# Fitting a nanobody to the strands of CheD

This site on CheD from Vibrio caribbeanicus poses a mixed chemical problem. Nonpolar side chains lie among polar and charged ones, across strands, loops and bits of helix. A binder has to cover the greasy parts while compensating the polar groups it takes out of water.

Target: MSKIYVPIGEYRVGNSKDVLHALLGSCVGVAILCAKKDVYGLAHCLLPSAECGQSSGDSRYVDRAIYALLDEMKLLAHEYKYANAVIAGGGNMTMPESTESNKLIGDANVREAEACLNKLGIHISHKDTLGMEGRKMIVYGLDNSCEIQMISRNSAS

Starting nanobody: QVQLQESGGGLVQAGGSLRLSCAKSGRNFFFLSMGWFRQAPGKEREFVAAISHNPEETNYADSVKGRFTILRDKGMNTAYLQMNSLEPEDTAVYYCAAARESTDNEELYLFWGQGTQVTVSS

A model of the two together, with the target as the first chain:
């Protein structure tokens, strides 16, 4: 069983022999698990949407990363209904607690992830997002499960 | 390691009801399909019911259709088997199991519980 770290702006795909993990601050982690095909993936995104003229393959952006992840998992559109998504992260790591939602990059990342998955018809089974905490997101291939561990923003700095 | 644990078995009179529970240990969000099998004394283990997580699809053995209902606690790694209108022939050890898809094929189940006894007296 190999442990695979997913760096910021990247994604990884695994199967029953793998464990994928990411440390999330204001970045959003999007895990997609398909037990039926024994495949799962984790994307680690820092920006919500690509601007006009940006590369379609730029996985730093949530909207680009989700499509790239699904393609790498070899999921076809008619198979999306068998998949489960988990969204984590999008915390307010640097701004005052009173900061409005529309000024927080983490909130924008989460909203884009939700919008993209809903548009694709992929079920969002769990969310552990926003707030002022960091998170460790772990996808376990052996049992097709996902774990999210909270990390204080003072210690996560 | 996946650990599945059945509970809720016991003695019940014919025509009665029981609800079995199957819980996966830990706090992970668990996405395998779950099923129930049973083994009566002197018989082969047989399929009872299965449920997938998403889309939620159920499958039942003909002998229990209309009397048993499989349910799943979304996101809590727990499956239930509601057994109504119990008959003495339902007496068996009931096993919880998990697979990649909802199926009556015992060989496709990856993880198994230890079983819980259900006894239906006439």
């Amino acid at each position: 069983m190999s442990k695979i770290y997913v760096p910021i702006g990247e994604y990884r795909v695994g199967n029953s022999k793998d464990v994928l993990h990411a440390l999330l601050g204001s970045c959003v982690g999007v895990a997609i698990l398909c037990a039926k095909k024994d495949v799962y993936g984790l994307a680690h995104c820092l920006l919500p949407s690509a601007e006009c003229g940006q590369s379609s393959g730029d996985s730093r952006y949530v909207d680009r990363a989700i499509y790239a992840l699904l393609d790498e998992m070899k999921l076809l559109a008619h198979e999306y209904k068998y998949a489960n998504a988990v969204i984590a992260g999008g915390g307010n790591m640097t701004m005052p607690e009173s900061t409005e939602s529309n000024k927080l990059i983490g909130d924008a990342n989460v909203r884009e992830a939700e919008a993209c998955l809903n548009k694709l018809g992929i079920h969002i089974s769990h969310k552990d997002t926003l707030g002022m905490e960091g998170r460790k997101m772990i996808v376990y291939g052996l049992d097709n499960s996902c774990e999210i561990q909270m990390i204080s923003r003072n210690s996560a700095s | 390691q996946v650990q599945l644990q059945e509970s809720g078995g016991g003695l019940v009179q014919a025509g009665g009801s029981l609800r079995l529970s199957c819980a996966k240990s830990g706090r992970n969000f668990f996405f395998l399909s779950m099923g129930w099998f049973r083994q009566a004394p002197g018989k082969e283990r047989e399929f009872v019911a299965a449920i997938s997580h998403n889309p939620e699809e159920t499958n039942y053995a003909d002998s229990v259709k209309g009397r048993f209902t499989i349910l799943r606690d979304k996101g809590m790694n727990t499956a239930y088997l509601q057994m109504n209108s119990l008959e003495p022939e339902d007496t068996a050890v009931y096993y919880c199991a998990a697979a990649r898809e909802s199926t009556d094929n015992e060989e496709l189940y990856l993880f198994w519980g230890q079983g819980t006894q259900v006894t239906v007296s006439s």

All structures and binding effects here are computed rather than measured. Numbering is sequential along each chain, with no antibody scheme. Each trial mutates the best design so far, called the reference, and its mutations carry forward only if it becomes the new reference.

## The CDR loops at the interface

Trial 1 makes N28K and E101L. With both in place, the binder appears to roughly match the reference in predicted binding. In CDR1, K28 still lies against target Y140 and S145, trading a hydrogen bond to S145 for a salt bridge with target D143. In CDR3, L101 rests on target A35 and K36, where glutamate only grazed the lysine. Gains and losses may cancel, and neither mutation is kept.

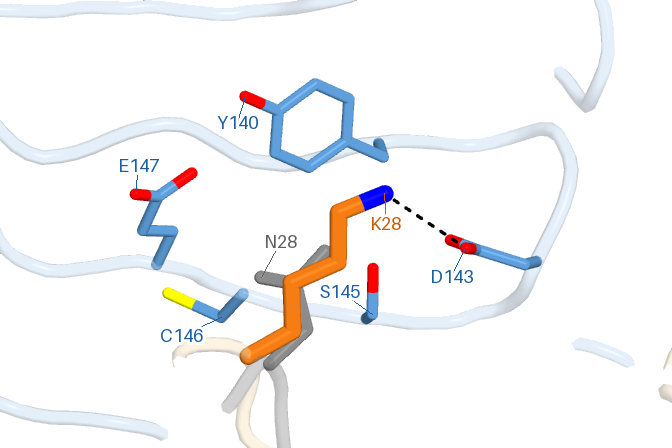
N28K near target Y140, D143 and S145, with the old side chain gray, the new one orange and target residues blue. Throughout, dashed lines are the polar contacts of just the one model drawn; a bond that most other predictions lack is treated as absent in the text.

Trial 2 pairs F31L with N54K. The prediction: a much looser binder than the reference. Binder F31 normally sits against target L33, N84, V86 and S125, while binder N54 hydrogen-bonds to the backbone of target K81 and A83. The variant cannot be placed reliably, so the loss could come from either position.

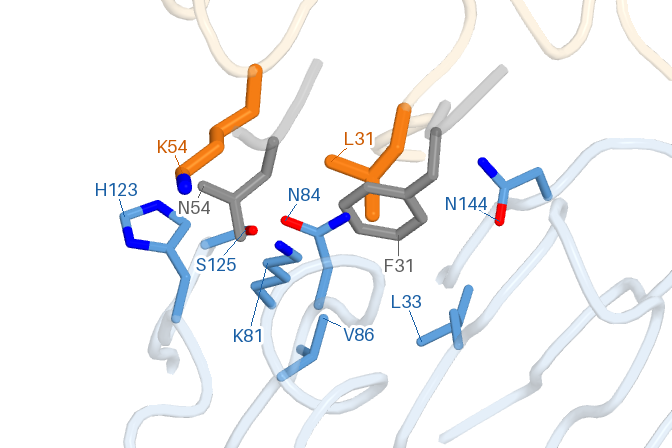
F31L and N54K with target L33, K81, N84 and V86.

Trial 3 combines N28K, L32Q and N54P. From what the model says, the set likely diminishes binding. Binder L32 originally leans on target D143 and N144, and glutamine makes that position polar. Proline removes the hydrogen-bonding amide at binder position 54. No dependable structure emerges to show which matters.

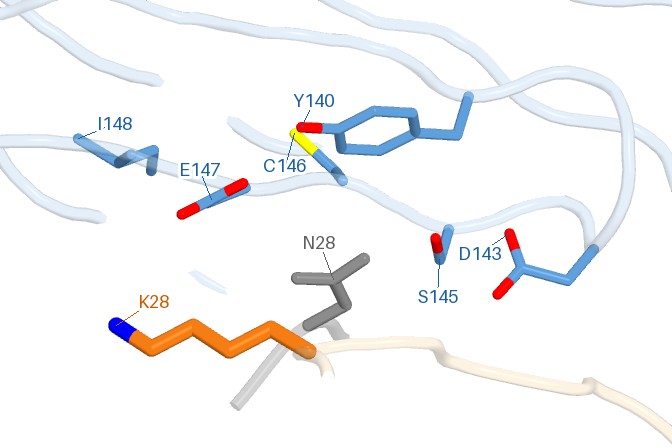
N28K near target Y140, D143 and S145, with the variant laid onto the earlier pose.

Trial 4 brings F29R, L32T and N54S. The variant's predicted affinity probably sinks far below the reference. Binder F29 lies on target H126 and pairs its backbone with target C146. Arginine puts a charge at that spot, which may be costly, but the binding geometry is unresolved and two other side chains also change.

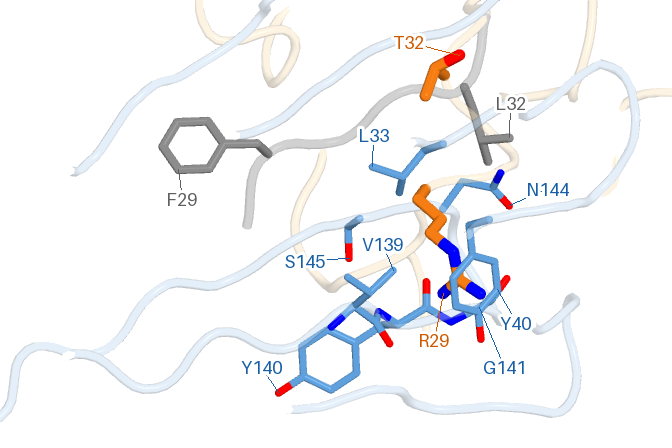
F29R and L32T overlaid on the earlier pose, near target Y140, N144 and S145.

Trial 5 makes F31W and R100L. With these in place, the binder is predicted to fall far short of the reference. Tryptophan may fit the patch at target L33 and V86 poorly, and leucine cannot reproduce the salt bridge from binder R100 to target D38. Both are inferences, since the variant has no trustworthy placement.

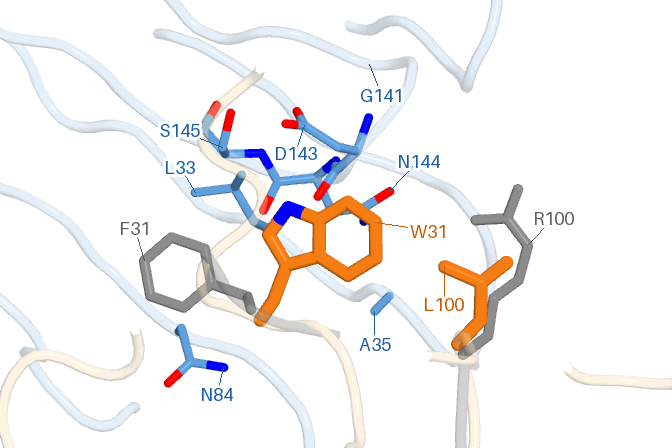
F31W and R100L overlaid on the earlier pose, near target L33, A35 and N84.

Trial 6 is F30I with N54P. Computed outcome: likely far looser than the reference. The mutations replace a ring resting on target D143 and an amide bonded to the backbone of target K81 and A83. Where the new side chains go is uncertain, so contacts cannot explain the drop. The starting design remains the reference.

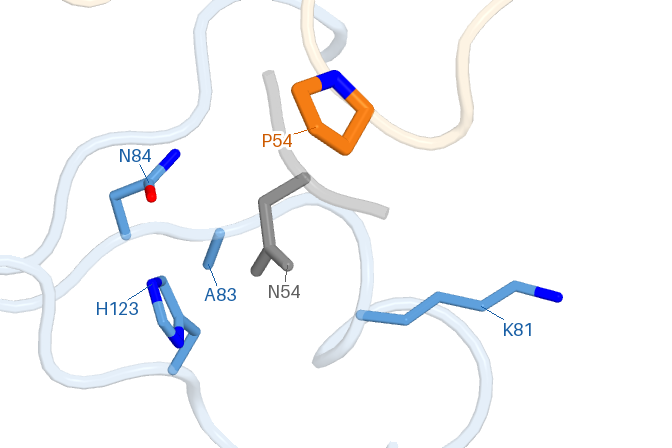
N54P beside target K81, A83, N84 and H123.

## Around binder positions 29 and 100

Trial 7 combines N28K, F29L and R100K. According to the model, this likely enhances binding. Binder K100 gives up arginine's salt bridge with target D38 and settles along target L142, D143 and N144. It hydrogen-bonds to target Y40 and the backbone of target G141 and L142, plausibly because lysine's compact ammonium group suits a cluster of oxygen acceptors.

Binder L29 keeps the contact with target H126 and the backbone pairing with target C146, while binder K28 again bridges to target D143. The K100 network is an attractive explanation, though no variant isolates it. All three mutations enter the new reference.

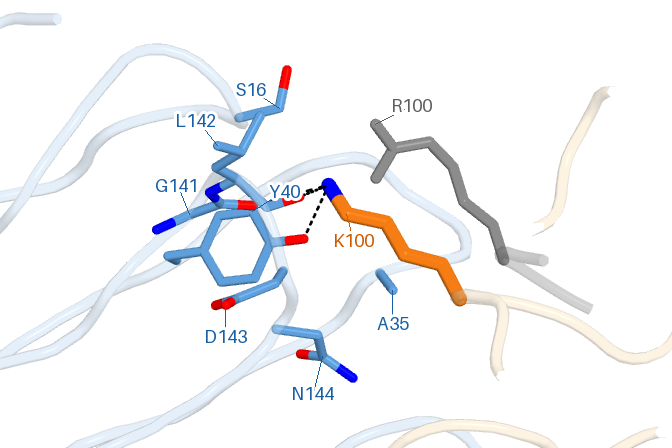
R100K among target Y40, G141, L142 and D143.

Trial 8 tries L29E and N54R. This variant's computed affinity probably drops far below the reference. A carboxylate replaces the leucine on target H126, and a long cation replaces the short amide beside target K81 and A83. Either charge could be hard to bury, but the model offers no firm pose to check.

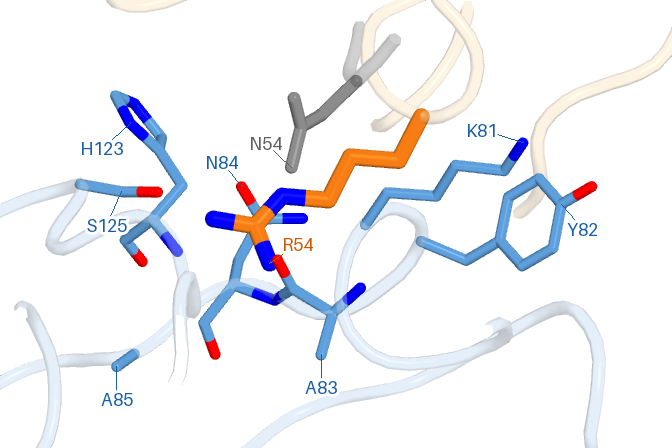
N54R overlaid on the earlier pose, near target K81, A83, N84 and H123.

Trial 9 makes L29Y and N54A. With this pair, the modelled binder appears to underperform the reference. Binder Y29 keeps the backbone pairing, hydrogen-bonds to target H126 and reaches target I148. Binder A54, however, loses the hydrogen bonds to the target backbone and only skims target K81 through N84. That loss may outweigh whatever tyrosine adds.

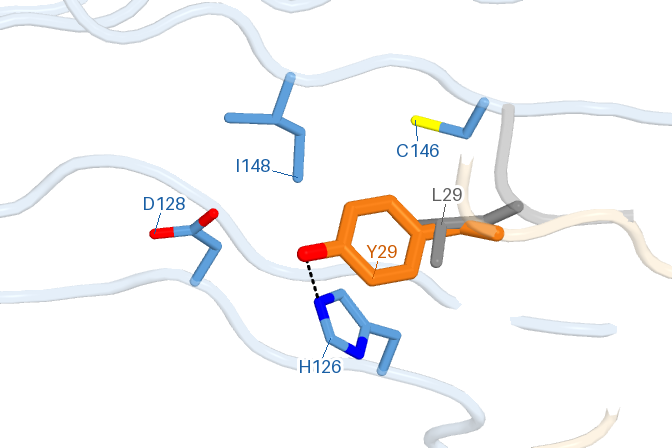
L29Y with target H126, C146 and I148.

Trial 10 is L29E, L32D and E101R. The prediction: far looser binding than the reference. Two CDR1 leucines become acids in a loop that runs past target D143, and binder position 101 turns positive beside target K36. Charge repulsion is plausible at both places, although no reliable complex supports it.

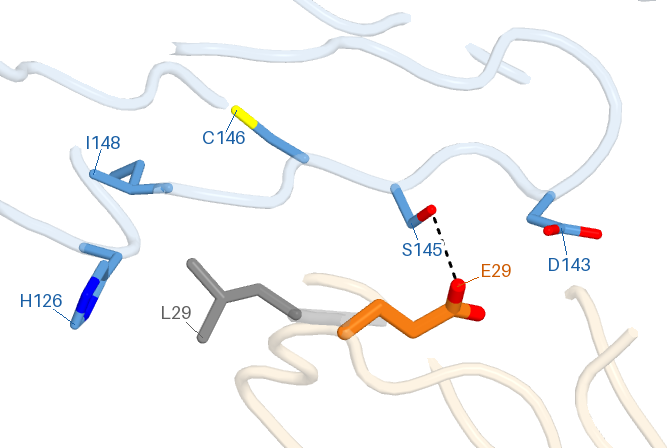
L29E near target H126, D143 and C146.

## CDR1 along the target's strands

Trial 11 combines R27K, F31L and L32F. Going by the model, these likely weaken binding. Binder R27 has a salt bridge with target E147, whereas K27 finds no lasting partner. Binder L31 preserves the backbone bonds to target N144 and still touches target L33 and N84, but no longer reaches V86 or S125. The new contact from binder F32 to target D143 apparently cannot make up for these losses.

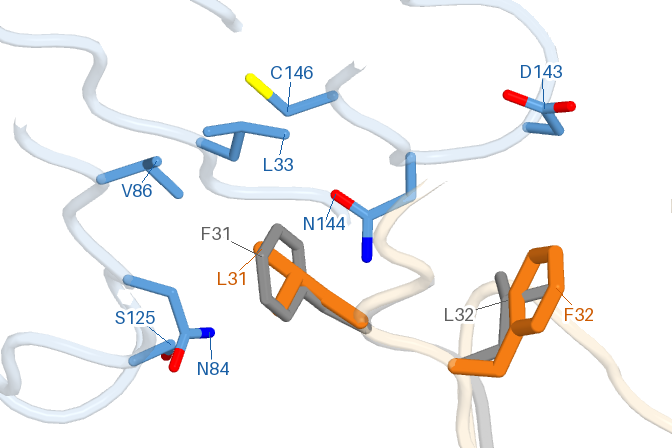
F31L and L32F with target L33, V86, S125 and D143.

Trial 12 pairs F30I with H53F. The variant's predicted affinity probably rises above the reference. The binder shifts: where F30 rested on target D143 and S145, I30 lies against target H126 and I148 and takes over the backbone pairing with target C146. A β-branched residue suits such strand-like geometry, which may help.

Binder K28 swaps its salt bridge from target D143 to D128 and pairs its backbone with target I148. Binder F53 loses histidine's hydrogen bond to target N84 and gains no stable contact. Neither mutation is tested alone, and both carry into the new reference.

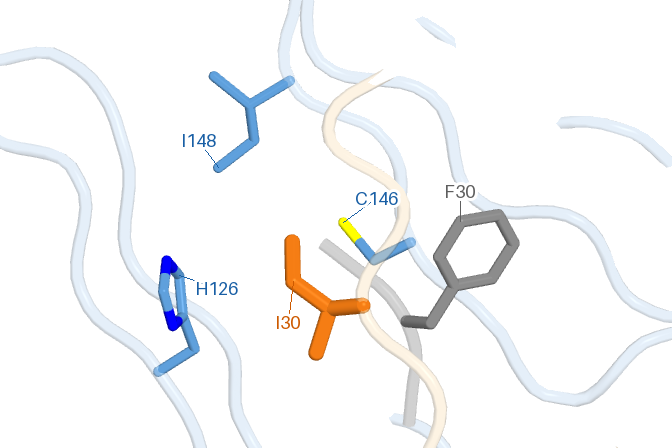
F30I with target H126, C146 and I148, the old binder laid onto the new pose.

Trial 13 makes L29V, F31N and L110R. With these in place, the binder is expected to trail the reference badly. In the shifted reference, binder L29 lies on target Y140, S145 and E147, binder F31 only brushes S145, and binder L110 touches target D143. All three mutations shrink or replace a nonpolar side chain, but without a credible pose the cause stays open.

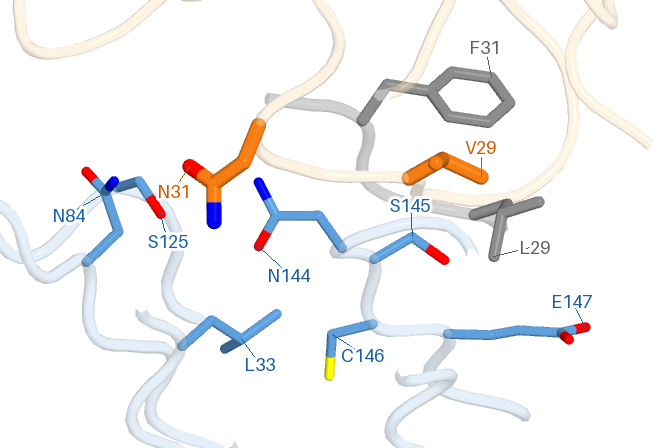
L29V and F31N near target N144, S145 and E147.

## CDR2 beside target K81 to N84

Trial 14 is R27H, N54T and P55Y. Computed outcome: likely much looser than the reference. Binder H27 loses arginine's salt bridge with target E147 and its hydrogen bond to target Y140, and neighbouring K28 lets go of target D128 and I148. Binder T54 still bonds to target N84 but not to the A83 backbone, while binder Y55 covers target K81 as well as Y82. The extra coverage seems too little to offset a loosened CDR1.

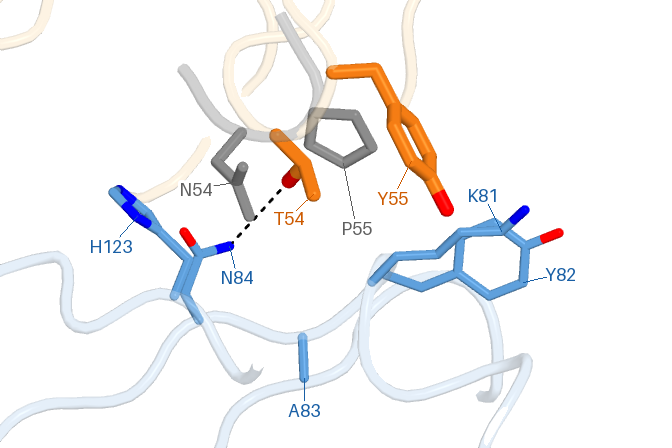
N54T and P55Y beside target K81, Y82 and N84.

Trial 15 pairs N54P with E101L. From what the model says, the pair likely strengthens binding. Binder P54 gives up the hydrogen bonds to target A83 and N84 but stays against target H123. Binder L101 gains contact with target A35 and K36, where glutamate had no stable partner. The pose shifts again, returning binder L29 to its pairing with target C146 and binder F31 to the patch at target L33 and V86.

Both mutations join the new reference. N54P appears earlier in two losing variants and E101L in a neutral one, so their value probably depends on the surrounding sequence.

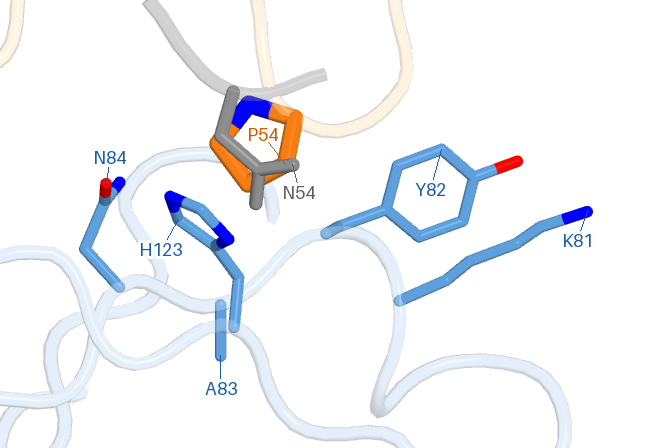
N54P with target A83, N84 and H123.

## Binder positions 29 to 32

Trial 16 brings L29F, F31N and F53A. The variant's modelled affinity probably falls far below the reference. It removes the rings that cover target L33, V86 and H123, and enlarges the residue against target H126 and I148. Lost nonpolar coverage is a reasonable guess, though the model settles on no clear arrangement.

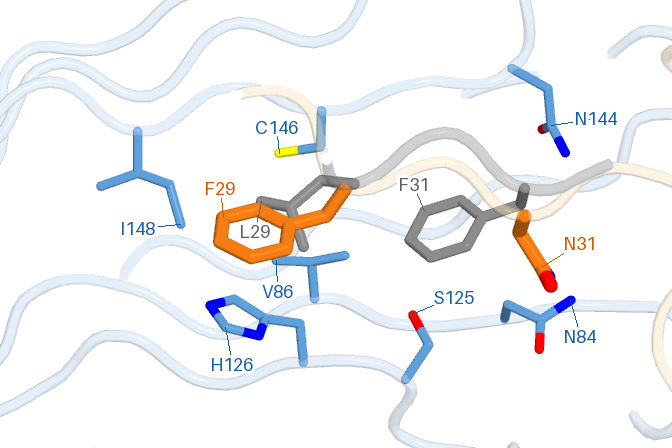
F31N and L29F near target V86, H126, N144 and C146.

Trial 17 makes L29P, I30V and L101Y. With all three in place, the binder is predicted to underperform the reference by a wide margin. The pose moves, none of the new residues holds a contact, and binder K100 loses its bond to the target L142 backbone. Proline has no backbone NH, so it may disrupt the pairing with target C146.

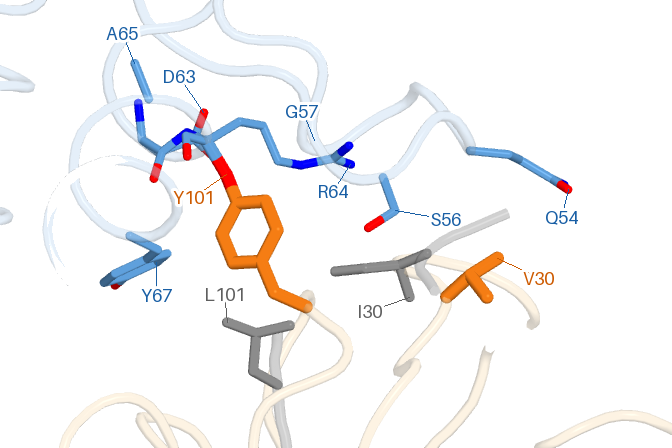
L101Y and I30V with target Q54, D63, R64 and Y67, the old binder laid onto the new pose.

Trial 18 is F31Y with L32N. The prediction: a far looser binder than the reference. Both new residues merely graze target N144. Position 31 loses its packing and backbone bonds, and binder L29 comes away from target H126 and C146. Since binder L32 had little contact to lose, a poorly accommodated tyrosine hydroxyl is a plausible cause, but it is not isolated.

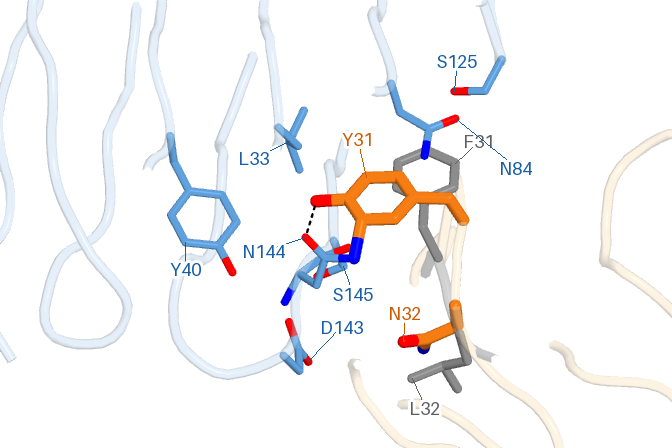
F31Y and L32N near target L33, N84, S125 and N144.

## The whole interface

The best design comes from trial 15 and carries N28K, F29L, F30I, H53F, N54P, R100K and E101L. It is predicted to bind far better than the start, with a confidently modelled interface.

Final nanobody: QVQLQESGGGLVQAGGSLRLSCAKSGRKLIFLSMGWFRQAPGKEREFVAAISFPPEETNYADSVKGRFTILRDKGMNTAYLQMNSLEPEDTAVYYCAAAKLSTDNEELYLFWGQGTQVTVSS

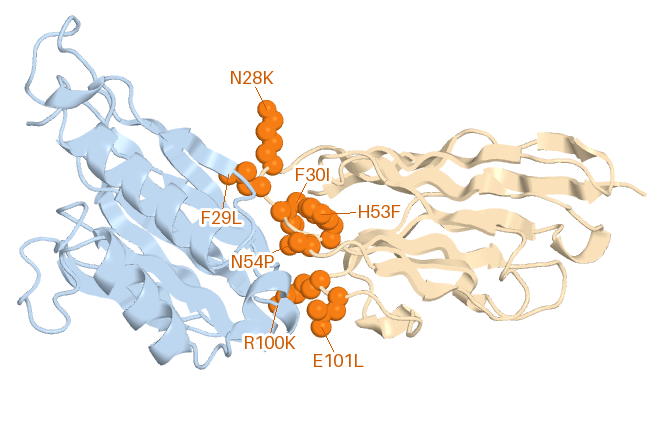
The final complex, with the target pale blue, the binder pale orange and side chains that differ from the start as orange spheres.

The predictions favor a CDR1 whose backbone pairs with target N144 and C146, supported by nonpolar side chains. That means leucine at binder position 29 against target H126 and I148, isoleucine at 30, and phenylalanine at 31 over target L33 and V86. Binder R27 adds a salt bridge with target D143.

On the flanks, they favor lysine at binder position 100, bonding to target Y40 and the backbone of G141 and L142, and leucine at 101 against target A35 and K36. CDR2 does well with nonpolar rings: binder F53 and P54 on target H123, and binder P55 on target K81 and Y82.

They disfavor charge or proline at binder position 29, polar replacements at 32, and every substitute tried for F31, whether smaller, larger or more polar. Each of those was tested alongside other mutations, so treat them as patterns, and recheck the backbone pairing whenever CDR1 changes.